The starting design is an 82-residue minibinder that lays its first and third helices against a largely helical face of the bacterial competence protein ComFB.

Target sequence: MMRFDSIHNYYETLVVRELIQTFVEDIRDMDEDYLQDIVCIALNMLPSRYVRHDVDMAFFLTTNERIEMDKAVADAVIKAKKHVDEQYDEDDGANRANTF

Starting binder: HRRRAKKAADDEDDDDKIREILRRLLQAFDRILDAAEGGGEDADRYLREFDEAVKKAAKSKSPALRLIVRLMKRLVRWLKSN

Co-folded model of the target and the binder:
């Protein structure tokens, strides 16, 4: 079985950091399914940046590249949260109509 | 009314406790990232602070906090791997 433990999409690191940074004040949004939905949607809005730590971190870590990545991540997380929140509101309405 | 006030305080304490753990996790994580990106020399200190926050988080019943901790531990281990 091939293992990919050393291979990492660096946007996953940045999305998780941004998610916590953005929502630390809203503990109700800490549901596991809710967080996973946001992370998935945000990552699907971002390009992939697969890296191996010992080589690609040195190449990948220029100040300008990090600034652009942080901007893209912040935008993706905000849009992903908005999308998930809108889905939950629509699902609540649909569920009530279905359960009558 | 005494039961209502006690319950409200317990709920707020749980939220505040989880929030504090998340802040400590994020703070240590940011410093570890900075060290990995060539920004600092105090990685050992922030790794210890991260581990302390992880220990506090392990006591929590919050599934979301457990997921975040699991993800962050994997990311920190990857960052340390060299």
């Amino acid at each position: 079985m091939m293992r990919f433990d050393s291979i990492h999409n660096y946007y996953e690191t940045l999305v998780v950091r941004e998610l916590i940074q953005t929502f630390v004040e809203d503990i109700r949004d800490m549901d596991e399914d809710y967080l996973q939905d946001i992370v998935c949607i945000a990552l699907n809005m971002l390009p992939s940046r697969y890296v191996r730590h010992d080589v690609d971190m040195a190449f990948f870590l220029t100040t300008n590249e990090r600034i652009e990545m942080d901007k893209a991540v912040a935008d993706a997380v905000i849009k992903a949260k908005k999308h998930v929140d809108e889905q939950y509101d629509e699902d609540d309405g649909a569920n009530r109509a279905n359960t009558f | 009314h005494r039961r209502r006030a006690k319950k409200a305080a317990d709920d707020e304490d749980d939220d505040d406790k989880i929030r504090e753990i998340l802040r400590r996790l994020l703070q240590a994580f940011d410093r570890i990232l900075d060290a990995a990106e060539g920004g600092g020399e105090d990685a050992d200190r922030y790794l210890r602070e991260f581990d302390e926050a992880v220990k506090k988080a392990a006591k929590s019943k919050s599934p979301a906090l457990r997921l975040i901790v699991r993800l962050m531990k994997r990311l920190v281990r990857w960052l340390k791997s060299n």

From the binder's first helix, Leu22, Leu26 and Phe29 cover a stretch of the target running from Thr13 to Ile27. From the third, Ile68 and Met72 meet target Ile20, and Leu75 meets target Val16. Salt bridges flank this core, including binder Glu37 with target Arg66 and binder Arg70 with target Glu32. All structures here are modelled, and every outcome is a prediction drawn from them rather than a measurement.

## Design 1: Arg19, Asp30, Leu65

The binder takes three edits: Arg19 to Phe, Asp30 to Glu and Leu65 to Ala. Arg19 pairs with target Glu25 and Asp30 with target Arg17, while Leu65 has no lasting partner. Computed binding goes down, so the starting design remains the current lead. The complex cannot be placed reliably, which leaves the cause open.

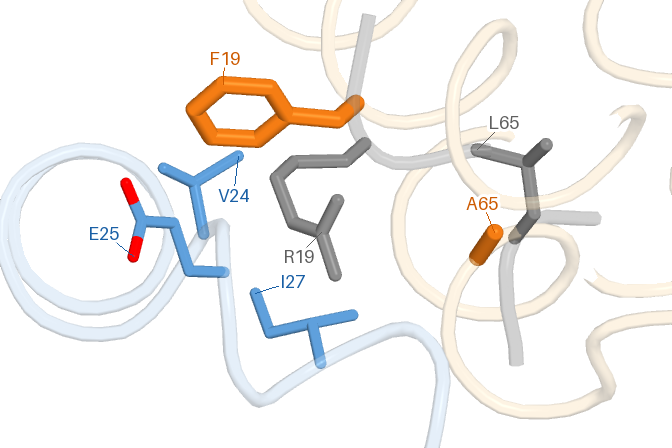
Arg19 to Phe and Leu65 to Ala with target Val24, Glu25 and Ile27; old side chains are gray, new ones orange and target residues blue. Only one of the repeated predictions is pictured each time, with dashes for its possible hydrogen bonds; some don't hold up in repeat predictions, and the text doesn't count them.

## Design 2: Arg2, Ala64, Trp78

Next come Arg2 to Pro, Ala64 to Gly and Trp78 to Arg. Arg2 is unengaged, Ala64 rests on target Met30, and Trp78 spreads across target residues including Ser6, His8, Tyr10 and His53. Predicted binding is stronger, and all three edits are kept.

The binder shifts. Gly64 hydrogen-bonds to target Met30, backbone to backbone, and Ser62 to the backbone of target Arg28. Arg78 retains target His8 and adds a salt bridge to target Glu12. Closer backbone approach and charge pairing may outweigh the lost aromatic packing, though no edit is isolated.

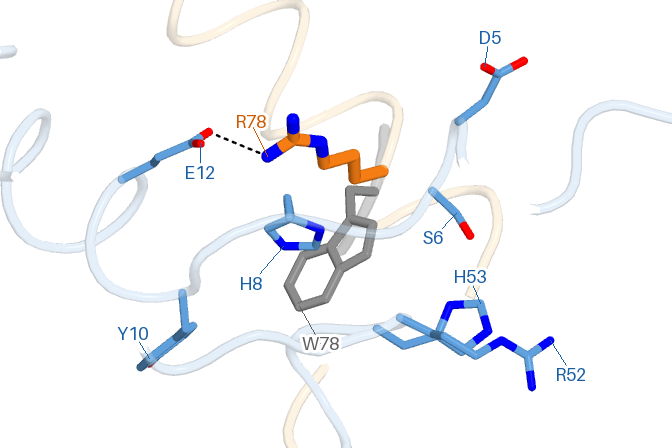
Trp78 to Arg with target Ser6, His8, Tyr10, Glu12 and His53.

## Design 3: Asp15, Ser62, Pro63

The edits are Asp15 to Glu, Ser62 to Lys and Pro63 to Thr. Asp15 and Ser62 both hold target Arg28, and Pro63 grazes target Met30 through Glu32. A large predicted loss follows, and the edits are dropped. No dependable pose emerges, but lysine beside that arginine could be repulsive.

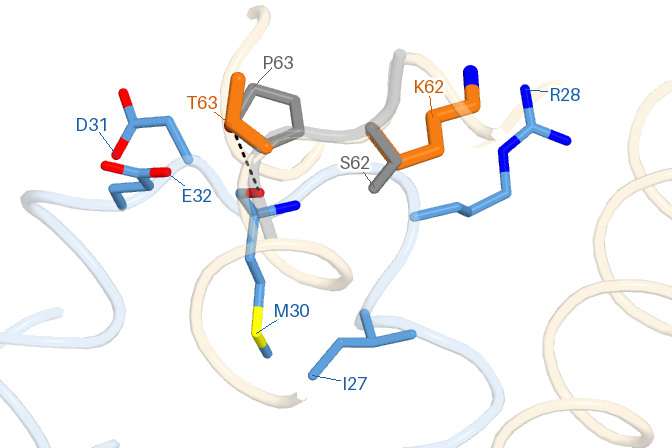
Pro63 to Thr and Ser62 to Lys with target Arg28, Met30, Asp31 and Glu32.

## Design 4: Arg19

Arg19 to Glu reverses a charge that lies against target Val24 and pairs with target Glu25. Computed binding goes up, making this the current lead. Glu19 keeps both neighbours but now faces a like charge, so these contacts do not explain the gain.

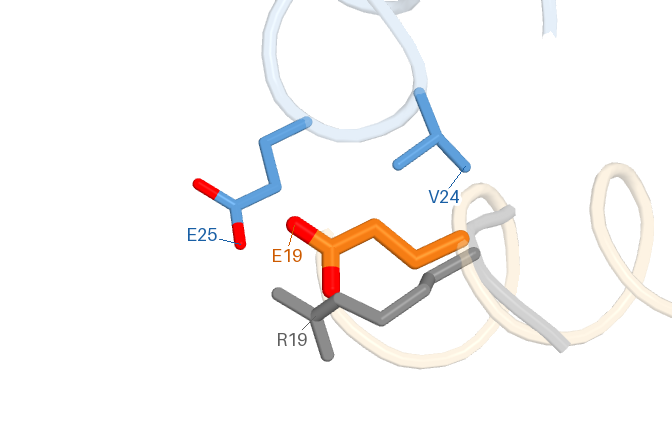
Arg19 to Glu with target Val24 and Glu25.

## Design 5: His1, Arg4, Leu79

This design combines His1 to Pro, Arg4 to Lys and Leu79 to Arg. His1 only brushes the target, Arg4 pairs with target Asp29, and Leu79 leans on target Asp54. Predicted binding is weaker, and none is kept. Lys4 loses the salt bridge and Arg79 finds no stable partner; either could contribute.

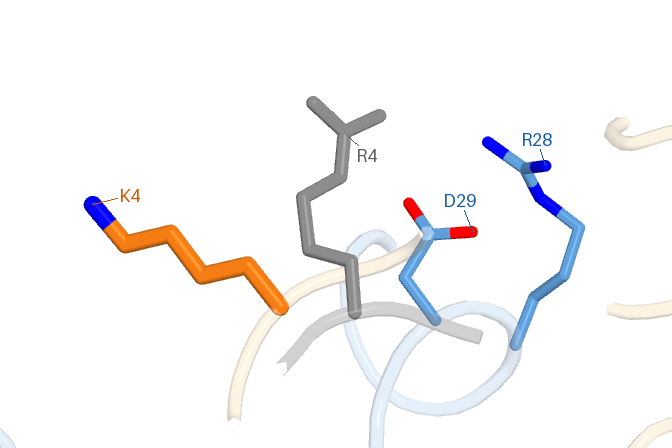
Arg4 to Lys with target Arg28 and Asp29.

## Design 6: Ser62

Ser62 to Asn alters the loop residue bonded to the backbone of target Arg28. The result is a predicted gain, and Asn62 stays. It keeps the same hydrogen bond and packing, so perhaps its longer amide side chain reaches that backbone more comfortably.

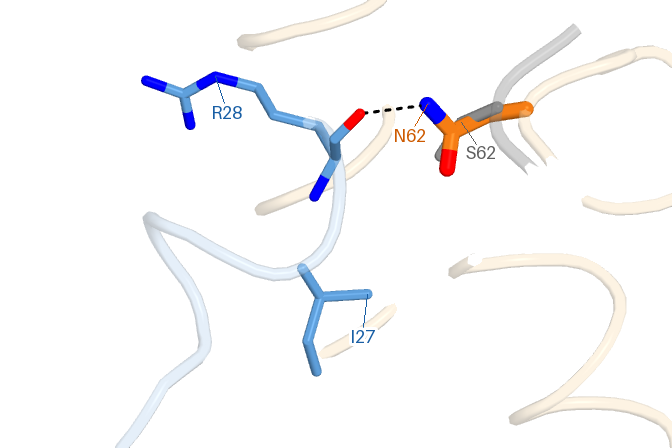
Ser62 to Asn with target Ile27 and Arg28.

## Design 7: Leu75

Leu75 to Gln puts a polar group where leucine covers target Thr13 and Val16. Computed binding goes down, so leucine stays. Gln75 hydrogen-bonds to target Thr13 but leaves Val16, suggesting that the bond does not repay the lost hydrophobic contact.

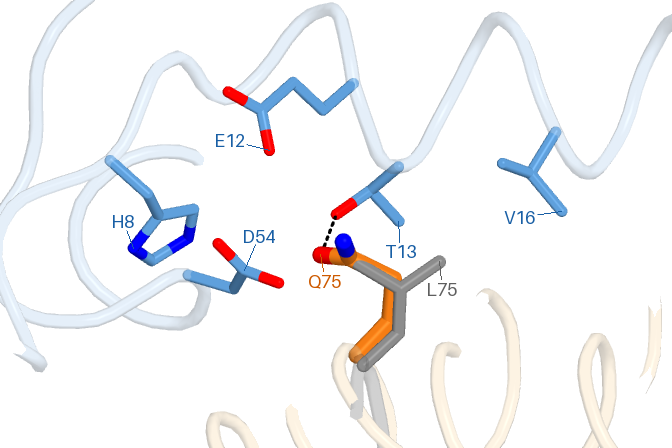
Leu75 to Gln with target Thr13 and Val16.

## Design 8: Leu22, Leu67, Arg78

Here the edits are Leu22 to Val, Leu67 to Trp and Arg78 to Lys. Leu22 touches target Ile20, Val24 and Ile27; Leu67 touches target Glu32, Leu35 and Gln36; Arg78 pairs with target Glu12. The set gives a predicted loss and is discarded. Trp67 adds target Val39, but Val22 falls short of target Ile20 and Lys78 loses the salt bridge, which plausibly cost more.

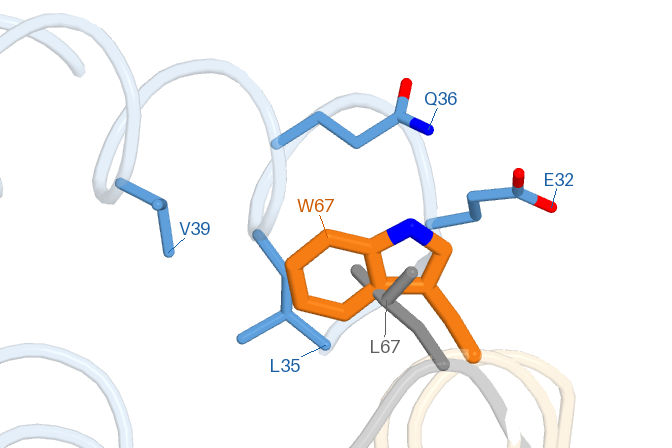
Leu67 to Trp with target Glu32, Leu35, Gln36 and Val39.

## Design 9: Leu22

Leu22 to Ile moves just the branch point of the side chain over target Ile20, Val24 and Ile27. Predicted binding is much weaker, and leucine is retained. Like valine, isoleucine loses target Ile20. Branching next to the backbone probably fits this helical site poorly.

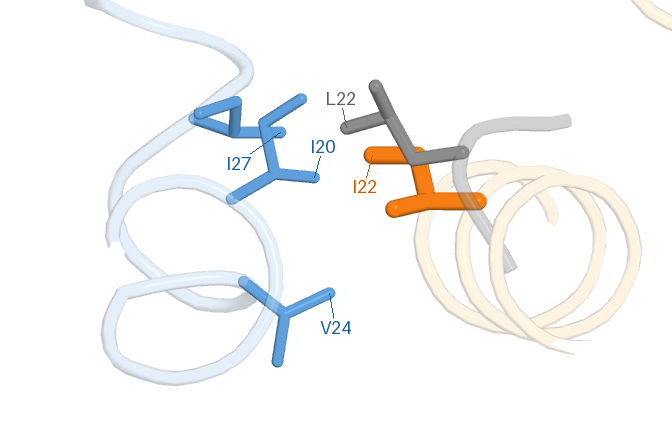
Leu22 to Ile with target Ile20, Val24 and Ile27.

## Design 10: Glu19

Glu19 to Lys restores a positive charge where glutamate lies against target Glu25. Computed binding goes down sharply, so Glu19 stays. Lys19 does form a salt bridge with that residue, while binder Arg23 loses target Val24. Both lysine and arginine trail glutamate here, possibly because target Arg28 is also nearby.

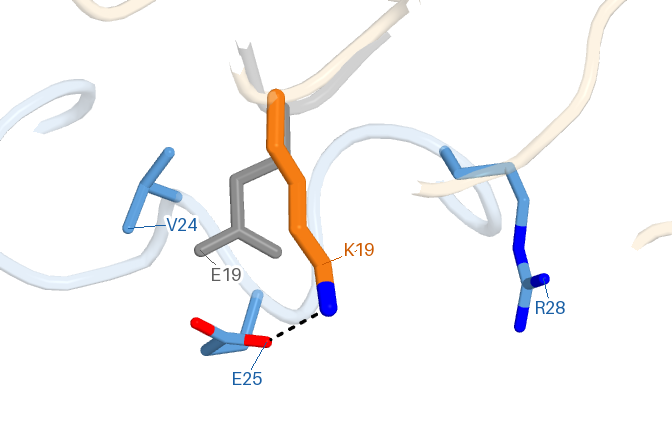
Glu19 to Lys with target Val24, Glu25 and Arg28.

## Design 11: Lys7

Lys7 to Asn changes a loop residue with no persistent target contact. Predicted binding is about the same, and the current lead stands. Asn7 is equally unengaged, which probably explains the indifference.

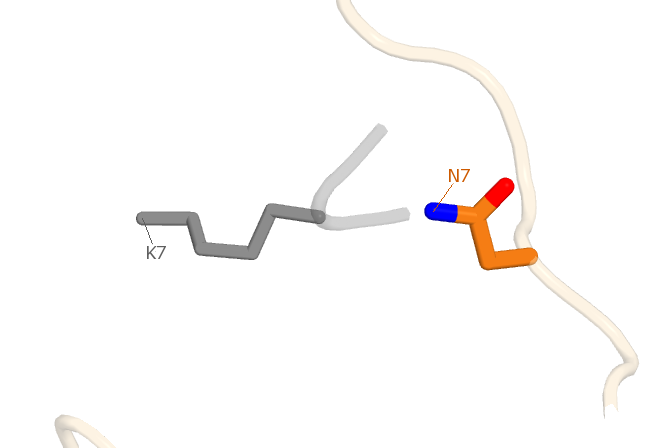
Lys7 to Asn, with the old binder laid onto the new pose and no target residue close enough to draw.

## Design 12: Leu33

Leu33 to Ile reshapes a residue that skims target Tyr10, Thr13, Arg17 and Asp54. Computed binding holds roughly level, and the edit is not adopted. Ile33 settles more firmly on target Thr13 and Arg17, apparently without net benefit.

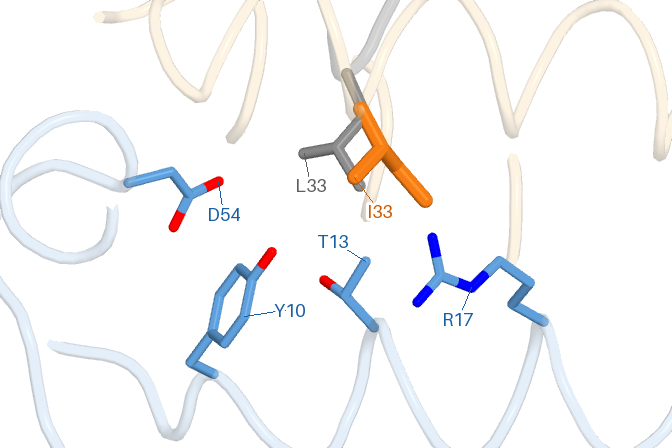
Leu33 to Ile with target Tyr10, Thr13, Arg17 and Asp54.

## Design 13: Asn82

Asn82 to Gln lengthens the binder's last residue, which only just reaches target His53 and Val55. Predicted binding is stronger, and this becomes the current lead. Gln82 lies against target His53 and Asp54 and hydrogen-bonds to the latter's backbone. The extra methylene likely supplies the reach.

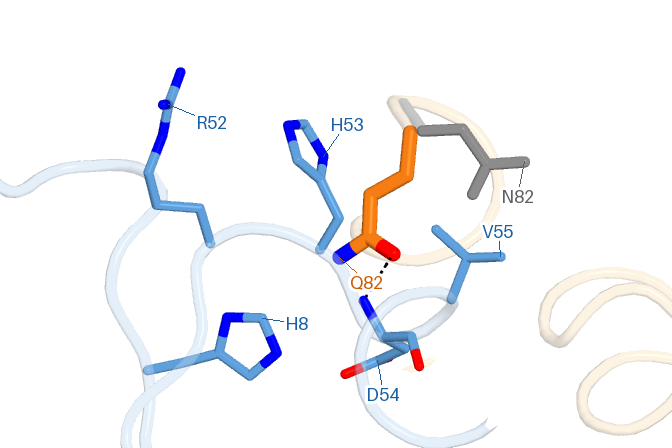
Asn82 to Gln with target His53, Asp54 and Val55.

## Design 14: Pro2, Ile18, Ala36

Pro2 to Ile comes with Ile18 to Phe and Ala36 to Trp. Pro2 has no regular partner, Ile18 rests on target Arg28, and Ala36 grazes target Val55. The predicted loss is large, and all are dropped. Phe18 adds target Ile27 and Trp36 covers target Asp54 and Val55, but a salt bridge that the current lead makes between Glu19 and target Arg28 disappears. The added bulk may disturb that pairing.

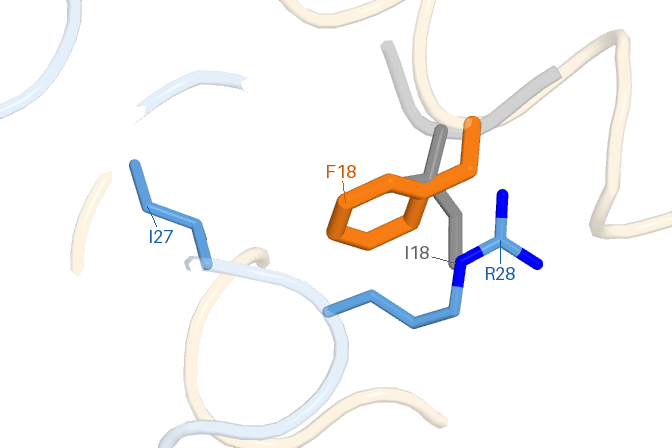
Ile18 to Phe with target Ile27 and Arg28.

## Design 15: His1, Pro2, Leu67

The edits are His1 to Gln, Pro2 to Val and Leu67 to Ser. Of these, only Leu67 is well engaged, against target Glu32, Leu35 and Gln36. Predicted binding is essentially unchanged, so the current lead stands. In a shifted pose, Ser67 bonds to the backbone of target Glu32, while Gly64 loses its bond to target Met30. Such exchanges may cancel.

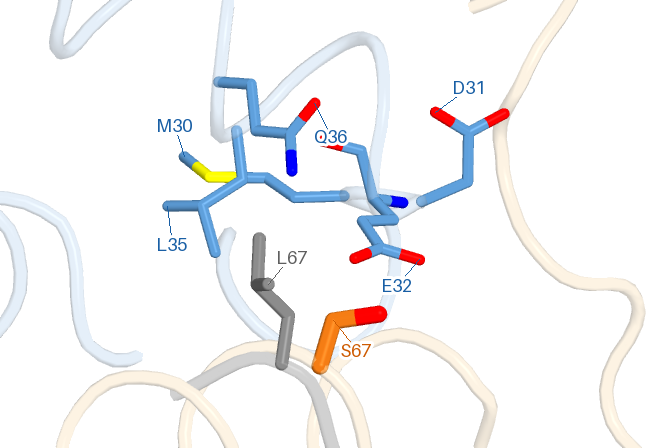
Leu67 to Ser with target Met30, Glu32, Leu35 and Gln36.

## Design 16: His1, Ala36, Leu67

This design carries His1 to Pro, Ala36 to His and Leu67 to Ala. His1 brushes target Asp89, Ala36 skims target Val55, and Leu67 covers target Glu32, Leu35 and Gln36. Computed binding goes up, and all three carry forward.

His36 now packs against target Val55, and Ala67 keeps only target Glu32. Binder Ile68 picks up target Leu35, and Gln82 adds a hydrogen bond to target Asp54. A better fit around target Asp54 and Val55 may help, but the edits cannot be credited separately.

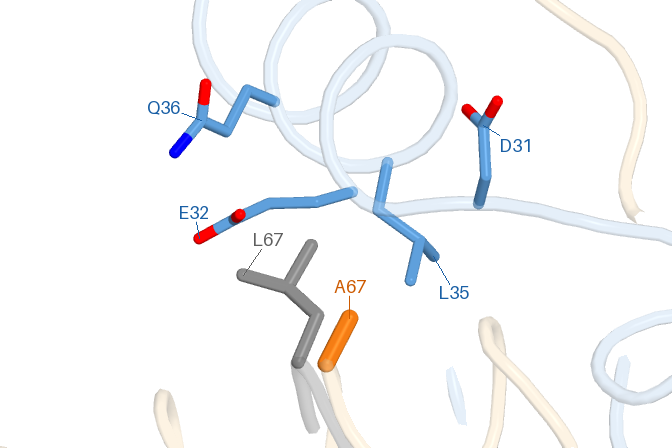
Leu67 to Ala with target Glu32, Leu35 and Gln36.

## Design 17: Leu79

Leu79 to Arg now appears alone, replacing the leucine against target Asp54. Predicted binding is far weaker, and leucine stays. Arg79 forms a salt bridge with that aspartate, while binder Gln82 loses a hydrogen bond to it. Arginine may compete with the glutamine, and its charge may be costly to shield from water.

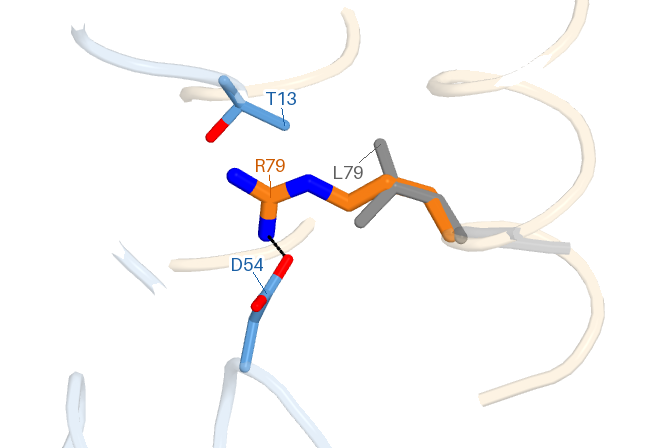
Leu79 to Arg with target Thr13 and Asp54.

## Design 18: Ala5, Ala9, Leu79

Ala5 to Arg and Ala9 to Gly accompany Leu79 to Arg. Neither alanine holds the target, whereas Leu79 sits on target Asp54. Computed binding goes down steeply, and the set is discarded. Arg5 and Gly9 remain unengaged, and the Arg79 salt bridge again appears as Gln82 loses a bond to target Asp54. Given its effect alone, Arg79 is the likely cause.

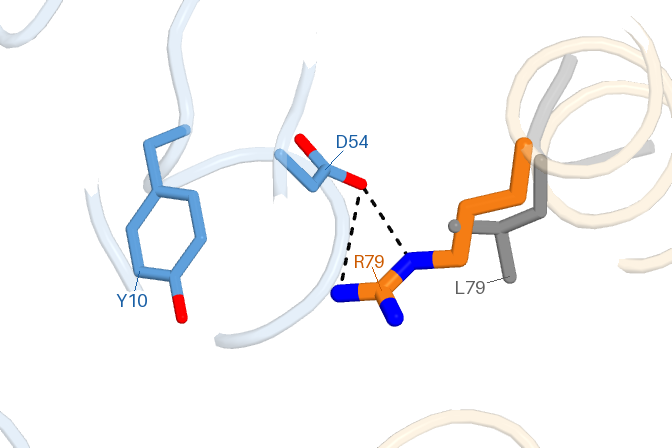
Leu79 to Arg with target Tyr10 and Asp54.

## What ComFB wants from a binder

Design 16 is the best overall, with far stronger predicted binding than the start. Its new residues are Pro1, Pro2, Glu19, His36, Asn62, Gly64, Ala67, Arg78 and Gln82.

Final binder: PPRRAKKAADDEDDDDKIEEILRRLLQAFDRILDAHEGGGEDADRYLREFDEAVKKAAKSKNPGLRAIVRLMKRLVRRLKSQ

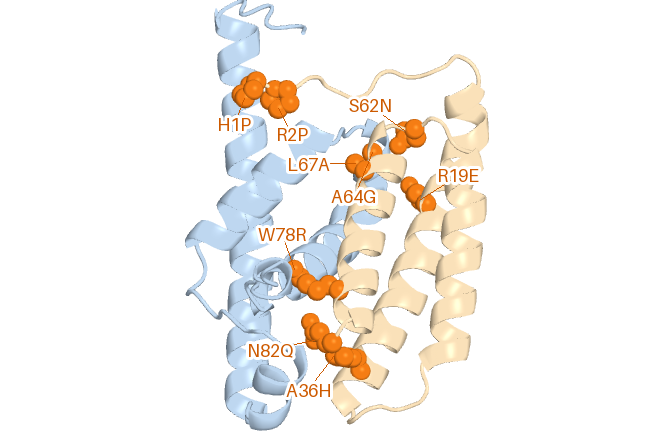
The final complex, with the target pale blue, the binder pale orange and side chains that differ from the start as orange spheres.

The predictions favor a hydrophobic core over target Val16, Ile20, Val24 and Ile27, with leucine at binder positions 22 and 75. Binder Leu26, Ile68, Leu71 and Met72 complete it, though they are never varied.

Around the core, they favor glutamate at 19 and asparagine at 62 beside target Arg28, and leucine at 79 and glutamine at 82 against target Asp54. Binder Gly64 by target Met30, Arg78 by target Glu12, His36 by target Val55 and a small residue at 67 are supported only as parts of combined edits.

They disfavor beta-branching at 22, positive charge at 19, glutamine at 75 and arginine at 79, and possibly aromatic bulk at 18 or 36. A new salt bridge or hydrogen bond is no assurance of a predicted gain on this surface, especially when existing packing or another bond is given up for it.